Nanobody design against a Spirochaetia GNAT family acetyltransferase

Target, a GNAT family acetyltransferase from Spirochaetia, possibly a single domain of the protein: MDNFNPEPLSIRPFRPEDRNDVRALWKSAGLVRPWNNPDADINRKLRVDPELFLVAVWKEDLVGTVMGGYDGHRGWVNYLATDPEYRNRGIARKLVQHLETELLKRGCPKINLQIREENQEVRAFYEKLGYSVDAAISMGKRMIEDSLSQDIEPKS

Starting binder, a nanobody (VHH) of 120 residues: QVQLQESGGGLVQAGGSLRLSCAASGRTENIYMSAWFRQTPGKEREFVAAIYWSDGLPLYADSVKGRLTISRGNAKNTVSLQMNVLKPDDTAVYYCAALVVRRGKSSFYWGQGTQVTVSS

Predicted complex (target, then binder):
């Protein structure tokens, strides 16, 4: 019986007033690189299934994000981030679980994501949640120049 | 493997209530999420409700929000669906489902279904 006081953590869609806190979180999590523009990414996402752009709030503090997508074939996990000061709370797992359910509502049969080859910790995290490596090569092509860098890395 | 058995279906008049139960047996310790789906003849199975075992967080399809409640027992062997203010449109076969997760693997299991019929 899980009869406990509700935690002060809530997960909800992104709201415009979250923008500054989201950018700060992404910077502290190392997701802001010279070749990407977080404001442009947010603006583009707000025009495409914004209900899949989720934030985690602990009381009044924004402590996590996930930017989910559904292209009619696959679901996608991008910009999964958590505040390192909020350890041992399962925030990333809860964000992914909320996104999984939102995708299930849409009939999404499979969820994909990309992980930098060297990032064994992130790989282990997703494997615990039932994700596995596909026998496939990921390829990308830059179409719009958001930055001056050689952005060949896919978003995680 | 996990086996799922629904119970509690039946005939009820509109405005009435039913409680569906799902018993899970076998290797239930790795159940990650339990869910209810329903299907009417000639249509695809439709998501109704889900609950995650890690924190008991429920999620509902918009069409049933506020009328149906998913709940779980202490052990990963019982999930219930309380159905209130039933409408003829709720008539369907209701299926219990479980998503079982092991490191790097996932498997989705279905029960046999239980008929719910709501008469006007």
């Amino acid at each position: 019986m899980d009869n406990f006081n509700p935690e002060p953590l809530s997960i909800r869609p992104f709201r415009p007033e979250d923008r500054n806190d989201v950018r700060a979180l992404w910077k502290s999590a190392g997701l802001v690189r010279p070749w990407n523009n977080p404001d442009a990414d947010i603006n583009r996402k707000l025009r495409v299934d914004p209900e899949l752009f989720l934030v985690a709030v602990w009381k009044e503090d924004l402590v996590g994000t996930v930017m989910g997508g559904y292209d009619g074939h696959r679901g996608w996990v991008n910009y999964l981030a958590t505040d390192p000061e909020y350890r041992n709370r399962g925030i990333a797992r809860k964000l992914v679980q909320h996104l999984e359910t939102e995708l299930l509502k849409r009939g999404c049969p499979k969820i994909n994501l990309q992980i930098r080859e060297e990032n064994q910790e992130v790989r282990a995290f997703y494997e615990k949640l039932g994700y596995s490596v596909d026998a496939a090569i990921s390829m990308g092509k830059r179409m719009i120049e958001d930055s001056l860098s050689q952005d060949i890395e896919p978003k995680s | 493997q996990v086996q799922l058995q629904e119970s509690g279906g039946g005939l009820v008049q509109a405005g009435g209530s039913l409680r569906l139960s799902c018993a899970a047996s076998g290797r239930t310790e790795n159940i990650y999420m339990s869910a209810w789906f329903r299907q009417t003849p000639g249509k695809e199975r439709e998501f109704v409700a889900a609950i995650y075992w890690s924190d008991g967080l429920p999620l509902y399809a918009d069409s049933v929000k506020g009328r149906l409640t998913i709940s779980r027992g202490n052990a990963k062997n019982t999930v219930s669906l309380q159905m209130n203010v039933l409408k003829p449109d709720d008539t369907a076969v209701y299926y219990c489902a479980a998503l079982v997760v092991r490191r790097g693997k996932s498997s989705f299991y279905w029960g046999q279904g239980t008929q719910v019929t709501v008469s006007s």

The site centers on a target helix that presents Arg93, Lys94, Gln97, His98, Glu100, Thr101, Leu104 and Lys105. Beside it, a stretch beginning at Glu127 runs through a helix end at Leu129 into a loop at Gly130. The binder meets the first helix with CDR1, CDR2 and framework residues, and the neighboring stretch with CDR3. Residues are numbered sequentially along each chain, without an antibody numbering scheme.

The structures here are computed, so every effect on binding is a prediction and not a measurement. Each step modifies the running best, initially the starting binder, and is compared with it. Substitutions always refer to the binder.

Step 1. Asp55→Asn/Arg103→Lys. Asp55 in CDR2 grazes target Lys94, while Arg103 in CDR3 packs against target Glu127 and forms a salt bridge with it. Predicted binding deteriorates, and the starting binder is kept. The variant has no reliable placement on the target, so its contacts are unknown. Removing a negative charge near a lysine could be costly, as could shortening the partner of Glu127, but the pair cannot be separated here.

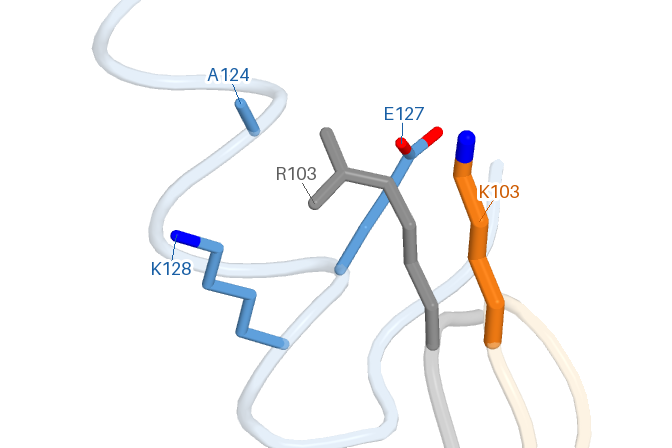
Arg103→Lys beside target Ala124, Glu127 and Lys128, with the old side chain in gray, the new one in orange and target residues in blue. The close-ups each come from a single predicted structure, whose polar contacts are dashed; the description keeps to bonds found in a majority of the models.

Step 2. Pro58→Ala/Val101→Ile. Pro58 in CDR2 has no persistent target contact, and Val101 in CDR3 rests on target Leu129 and Gly130. The pair is flagged as probably tighter in the model and becomes the running best. Ile101 covers the same residues, and Ala58 still makes no lasting contact. Elsewhere, binder Asp55 gains a salt bridge to target Lys94 and binder Leu57 packs on target Gln97. Binder Met33 and Phe37 lose their packing on target Leu104, as does binder Arg103 on target Glu127. Isoleucine may fill its nonpolar patch better, or removing the proline may let CDR2 settle differently.

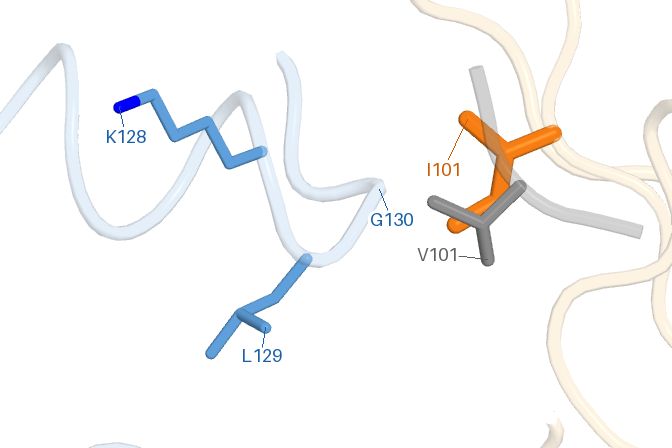
Val101→Ile beside target Lys128, Leu129 and Gly130.

Step 3. Tyr52→Arg/Ser106→Arg. Tyr52 in CDR2 packs on target Gln97 and hydrogen-bonds to its backbone, as well as to target Glu100 and Thr101. Ser106 in CDR3 only brushes target Gly130. Compared with the running best, these substitutions produce much looser predicted binding and are dropped. No dependable pose emerges. A flexible arginine probably cannot reproduce the combined packing and hydrogen bonding of tyrosine, though added bulk at 106 may also interfere.

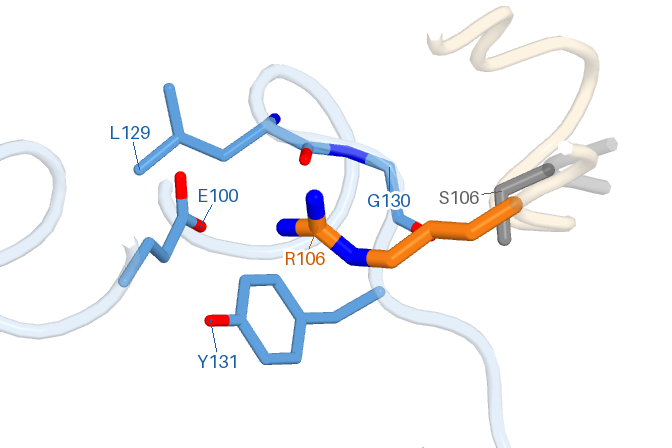
Ser106→Arg, overlaid on the earlier design's pose, with target Glu100, Leu129, Gly130 and Tyr131.

Step 4. Tyr52→Glu/Leu59→Ile. Tyr52 holds the same contacts on the helix, and Leu59, also in CDR2, packs on target His98 and Thr101. The computed outcome for target engagement is a large loss, and neither substitution is kept. The variant cannot be positioned with confidence. Glutamate lacks the ring and would bring a negative charge near target Glu100, while isoleucine branches closer to the backbone than leucine and may fit differently.

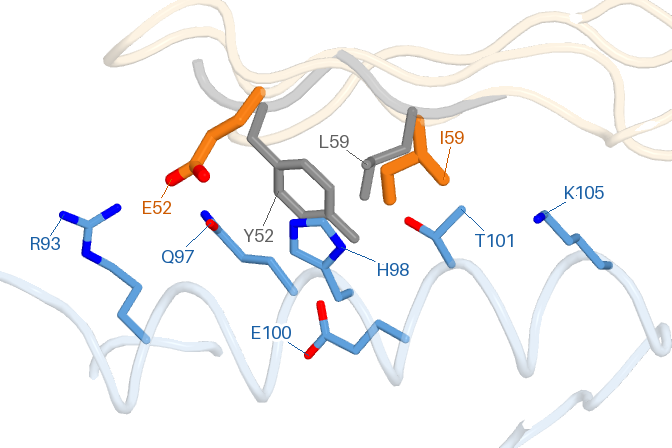
Tyr52→Glu/Leu59→Ile, overlaid on the earlier design's pose, with target Arg93, Gln97, His98, Glu100, Thr101 and Lys105.

Step 5. Glu29→Asp/Met33→Phe. Both lie in CDR1, where Glu29 makes no sustained contact and Met33 now only skims target Leu104. Modeled binding improves, and this variant becomes the running best. Phe33 packs on Leu104, and binder Tyr32 gains packing on target Glu100, while Asp29 stays out of regular contact. A broad, rigid ring against a leucine is the likelier source of the gain, although neither substitution is tested alone.

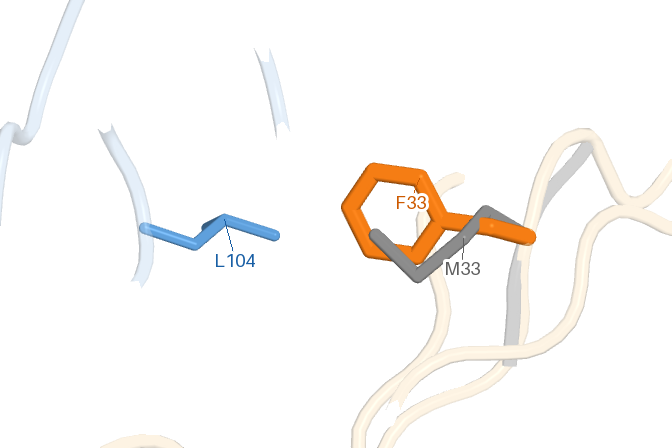
Met33→Phe beside target Leu104.

Step 6. Asp55→Asn/Arg103→Lys, now on the updated binder. Here Asp55 forms salt bridges with target Arg93 and Lys94, and Arg103 has no stable contact. The prediction flags the pair as probably far looser, so the running best stands. Asn55 hydrogen-bonds to target Gln97 in place of the salt bridges, and Lys103 holds no contact either. The interface change points to the lost charge at 55.

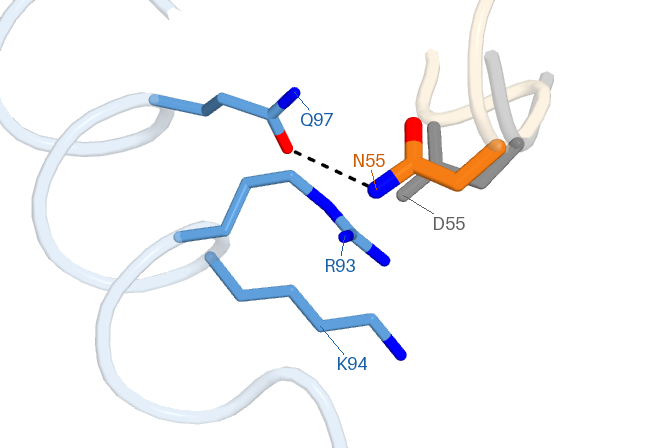
Asp55→Asn beside target Arg93, Lys94 and Gln97.

Step 7. Tyr32→His/Tyr52→Asp. Tyr32 in CDR1 hydrogen-bonds to target Glu100 and packs on both Glu100 and target Leu129. Tyr52 engages target Gln97, Glu100 and Thr101. Against the running best, the pair gives much weaker computed binding and is discarded. The model finds no convincing pose. Both replacements are shorter than tyrosine and may fall short of their partners, and aspartate could also repel Glu100.

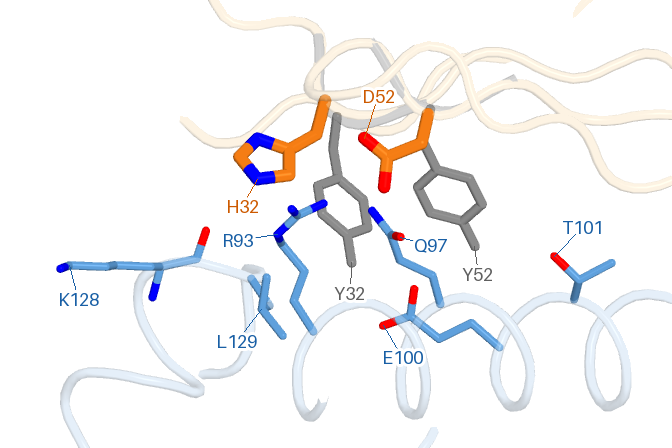
Tyr52→Asp/Tyr32→His, overlaid on the earlier design's pose, with target Arg93, Gln97, Glu100, Thr101, Lys128 and Leu129.

Step 8. Tyr32→Trp/Tyr52→Leu. The same tyrosines, which meet target Glu100 from CDR1 and CDR2, receive more hydrophobic replacements. The predicted result for engagement is a heavy loss, and both tyrosines stay. The placement is again too uncertain to show new contacts. Leucine has no side-chain hydrogen-bonding group, and tryptophan is bulkier with its donor in a different place, so hydrophobic surface alone appears insufficient for this pair.

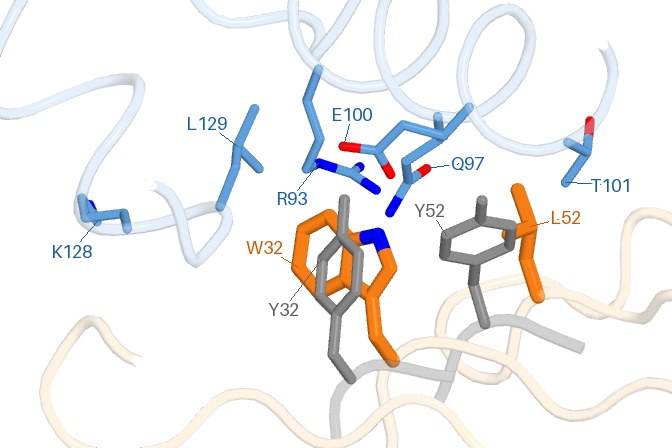
Tyr32→Trp/Tyr52→Leu with target Arg93, Gln97, Glu100, Thr101, Lys128 and Leu129.

Step 9. Asp55→Asn, on its own. Asp55 pairs with target Arg93 and Lys94. Predicted binding deteriorates sharply, and the aspartate is retained. Asn55 again trades those salt bridges for a hydrogen bond to target Gln97. Since the two side chains are nearly the same size, this isolated substitution suggests that the basic patch rewards negative charge. It is also enough to account for step 6 without any effect from Lys103.

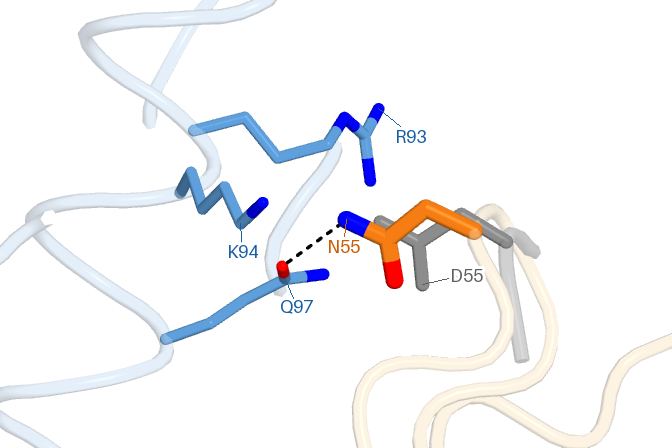
Asp55→Asn as a single substitution, with target Arg93, Lys94 and Gln97.

Step 10. Phe33→Asp/Leu59→Phe. Phe33 lies against target Leu104, and Leu59 against target His98 and Thr101. This variant is flagged as probably much looser in the model and is set aside. It yields no trustworthy pose. A carboxylate is a poor partner for leucine, and a phenyl ring at 59 may crowd the helix. Either could be responsible.

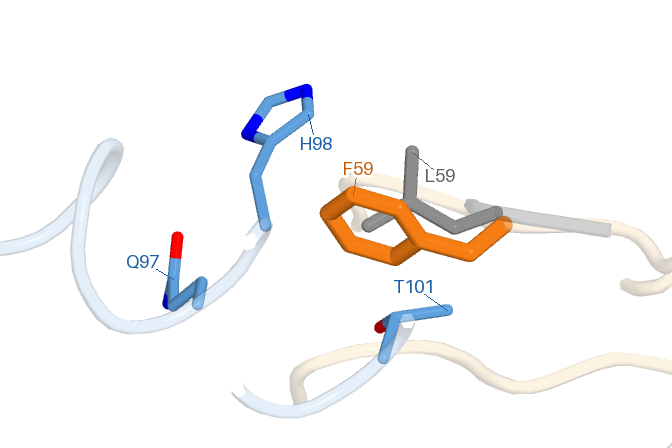
Leu59→Phe, overlaid on the earlier design's pose, with target Gln97, His98 and Thr101.

Step 11. Tyr32→Arg/Tyr52→Trp. Tyr32 spans target Glu100 and Leu129, and Tyr52 packs and hydrogen-bonds along the helix. Relative to the running best, the substitutions produce far looser modeled binding and are not carried forward. Arg32 forms a salt bridge with Glu100, packs on Leu129 and hydrogen-bonds to its backbone. Trp52 keeps the packing on target Gln97 but none of the hydrogen bonds, and binder Leu57 comes off target His98. The CDR2 losses plausibly outweigh the new salt bridge, leaving the value of Arg32 alone unknown.

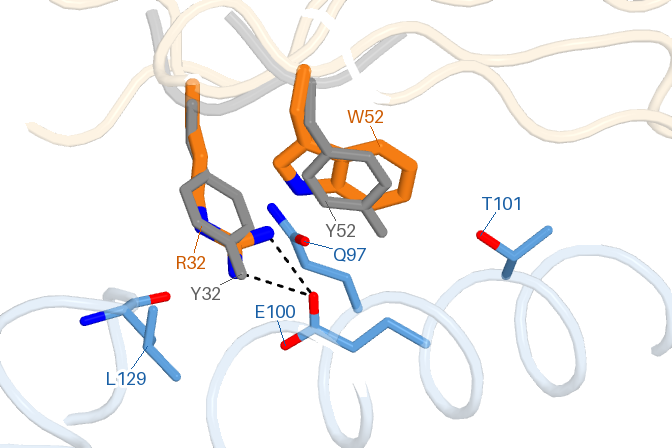
Tyr32→Arg/Tyr52→Trp with target Gln97, Glu100, Thr101 and Leu129.

Step 12. Asp55→Asn/Ser107→Arg. Asp55 bridges to target Arg93 and Lys94, whereas Ser107 in CDR3 has no consistent contact. The expected outcome for engagement is a large loss, leaving the running best unchanged. Asn55 and binder Ser54 both hydrogen-bond to target Gln97, and Arg107 finds no lasting partner. As in step 9, the neutral hydrogen bonds do not seem to repay the missing salt bridges.

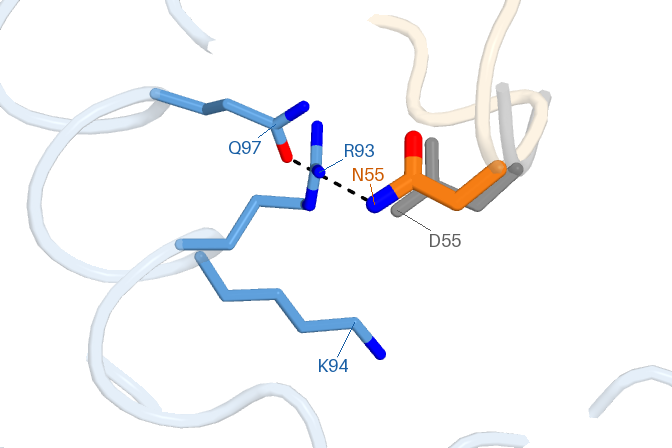
Asp55→Asn in the Arg107 variant, with target Arg93, Lys94 and Gln97.

Step 13. Asp55→Asn/Val100→Ile. Asp55 has the same two basic partners, and Val100 in CDR3 is not in steady contact with the target. Predicted binding remains comparable, and the running best is not replaced. Asn55 once more exchanges its salt bridges for a hydrogen bond to target Gln97, while Ile100 gains no contact. Comparison with step 9 suggests that Ile100 offsets the penalty, but the contacts do not explain how.

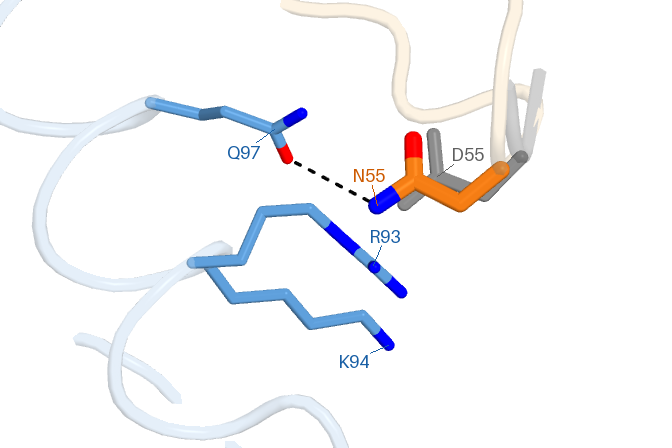
Asp55→Asn in the Ile100 variant, with target Arg93, Lys94 and Gln97.

Step 14. Phe33→Leu/Leu59→Pro. Phe33 covers target Leu104, and Leu59 covers target His98 and Thr101. The pair is flagged as probably far looser by prediction and is dropped. Leu33 hardly reaches Leu104, and Pro59 keeps only Thr101, on which binder Tyr52 now also packs. In the framework, the Tyr60 backbone hydrogen bond and the Asp62 salt bridge to target Lys105 both disappear. Proline may distort the strand leading to those residues, adding to the thinner packing at 33.

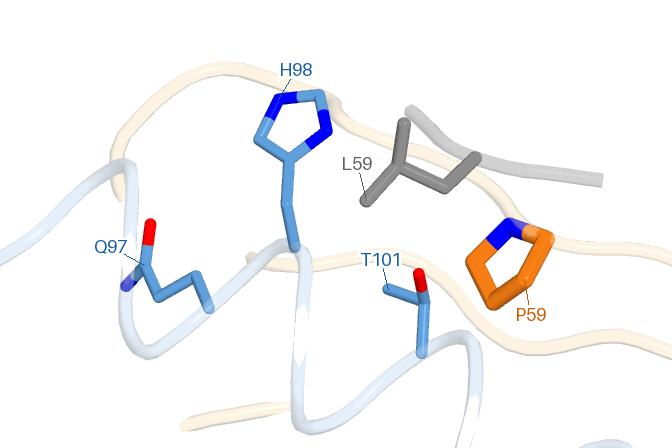
Leu59→Pro beside target Gln97, His98 and Thr101.

Step 15. Lys105→Gly. This is the binder's own Lys105, in CDR3, which has no persistent target contact. Compared with the running best, the substitution produces tighter predicted binding and is kept. Gly105 lightly touches target Gly130 and Ser132, and the backbone of binder Gly104 gains a hydrogen bond to Ser132. Binder Tyr52 loses its hydrogen bond to target Glu100, so that particular bond appears dispensable. Glycine's small size and backbone freedom probably let CDR3 lie closer to the target loop.

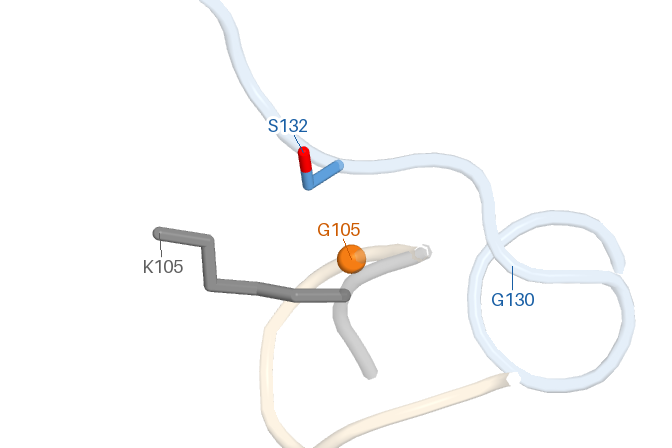
Binder Lys105→Gly beside target Gly130 and Ser132.

The best design overall is the product of step 15 and carries Glu29→Asp/Met33→Phe/Pro58→Ala/Val101→Ile/Lys105→Gly. It is predicted to bind far better than the starting binder, and its interface is modeled with confidence.

Final binder: QVQLQESGGGLVQAGGSLRLSCAASGRTDNIYFSAWFRQTPGKEREFVAAIYWSDGLALYADSVKGRLTISRGNAKNTVSLQMNVLKPDDTAVYYCAALVIRRGGSSFYWGQGTQVTVSS

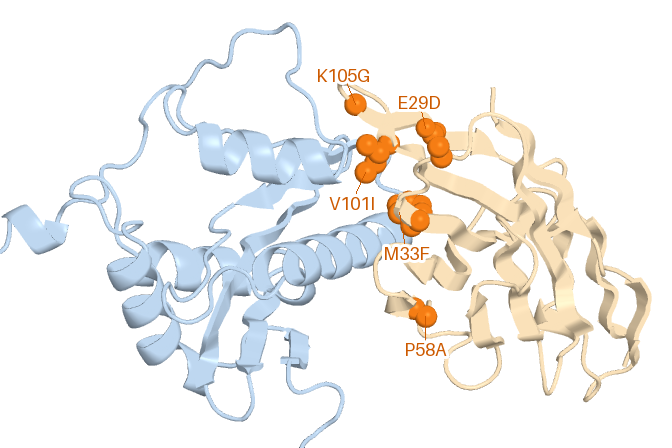
The whole final complex, with the target in pale blue, the binder in pale orange and side chains that differ from the start as orange spheres.

On the main helix, the predictions favor a binder with a negative charge at 55, facing target Arg93 and Lys94. They favor tyrosine at 52, which packs on target Gln97 and hydrogen-bonds to its backbone and to target Thr101, and tyrosine at 32, which spans target Glu100 and Leu129. Every variant that replaces either tyrosine fares much worse in the model, though always with two substitutions at once.

The favored packing comes from aromatic side chains at 33 and 47 around target Leu104, and from leucines at 57 and 59 over target Gln97, His98 and Thr101. The binder's Tyr60 backbone and Asp62 carboxylate hold target Lys105. In CDR3, the preferred design sets a nonpolar Ile101 on target Leu129 and Gly130, with Ser106 also against Gly130 and glycine at 105 beside the Gly104 backbone bond to target Ser132.

The predictions argue against neutralizing Asp55, which is tolerated only alongside Ile100. With less certainty, because the substitutions come in pairs, they also disfavor replacing the two tyrosines, putting a smaller or charged residue at 33, and changing Leu59 to isoleucine, phenylalanine or proline.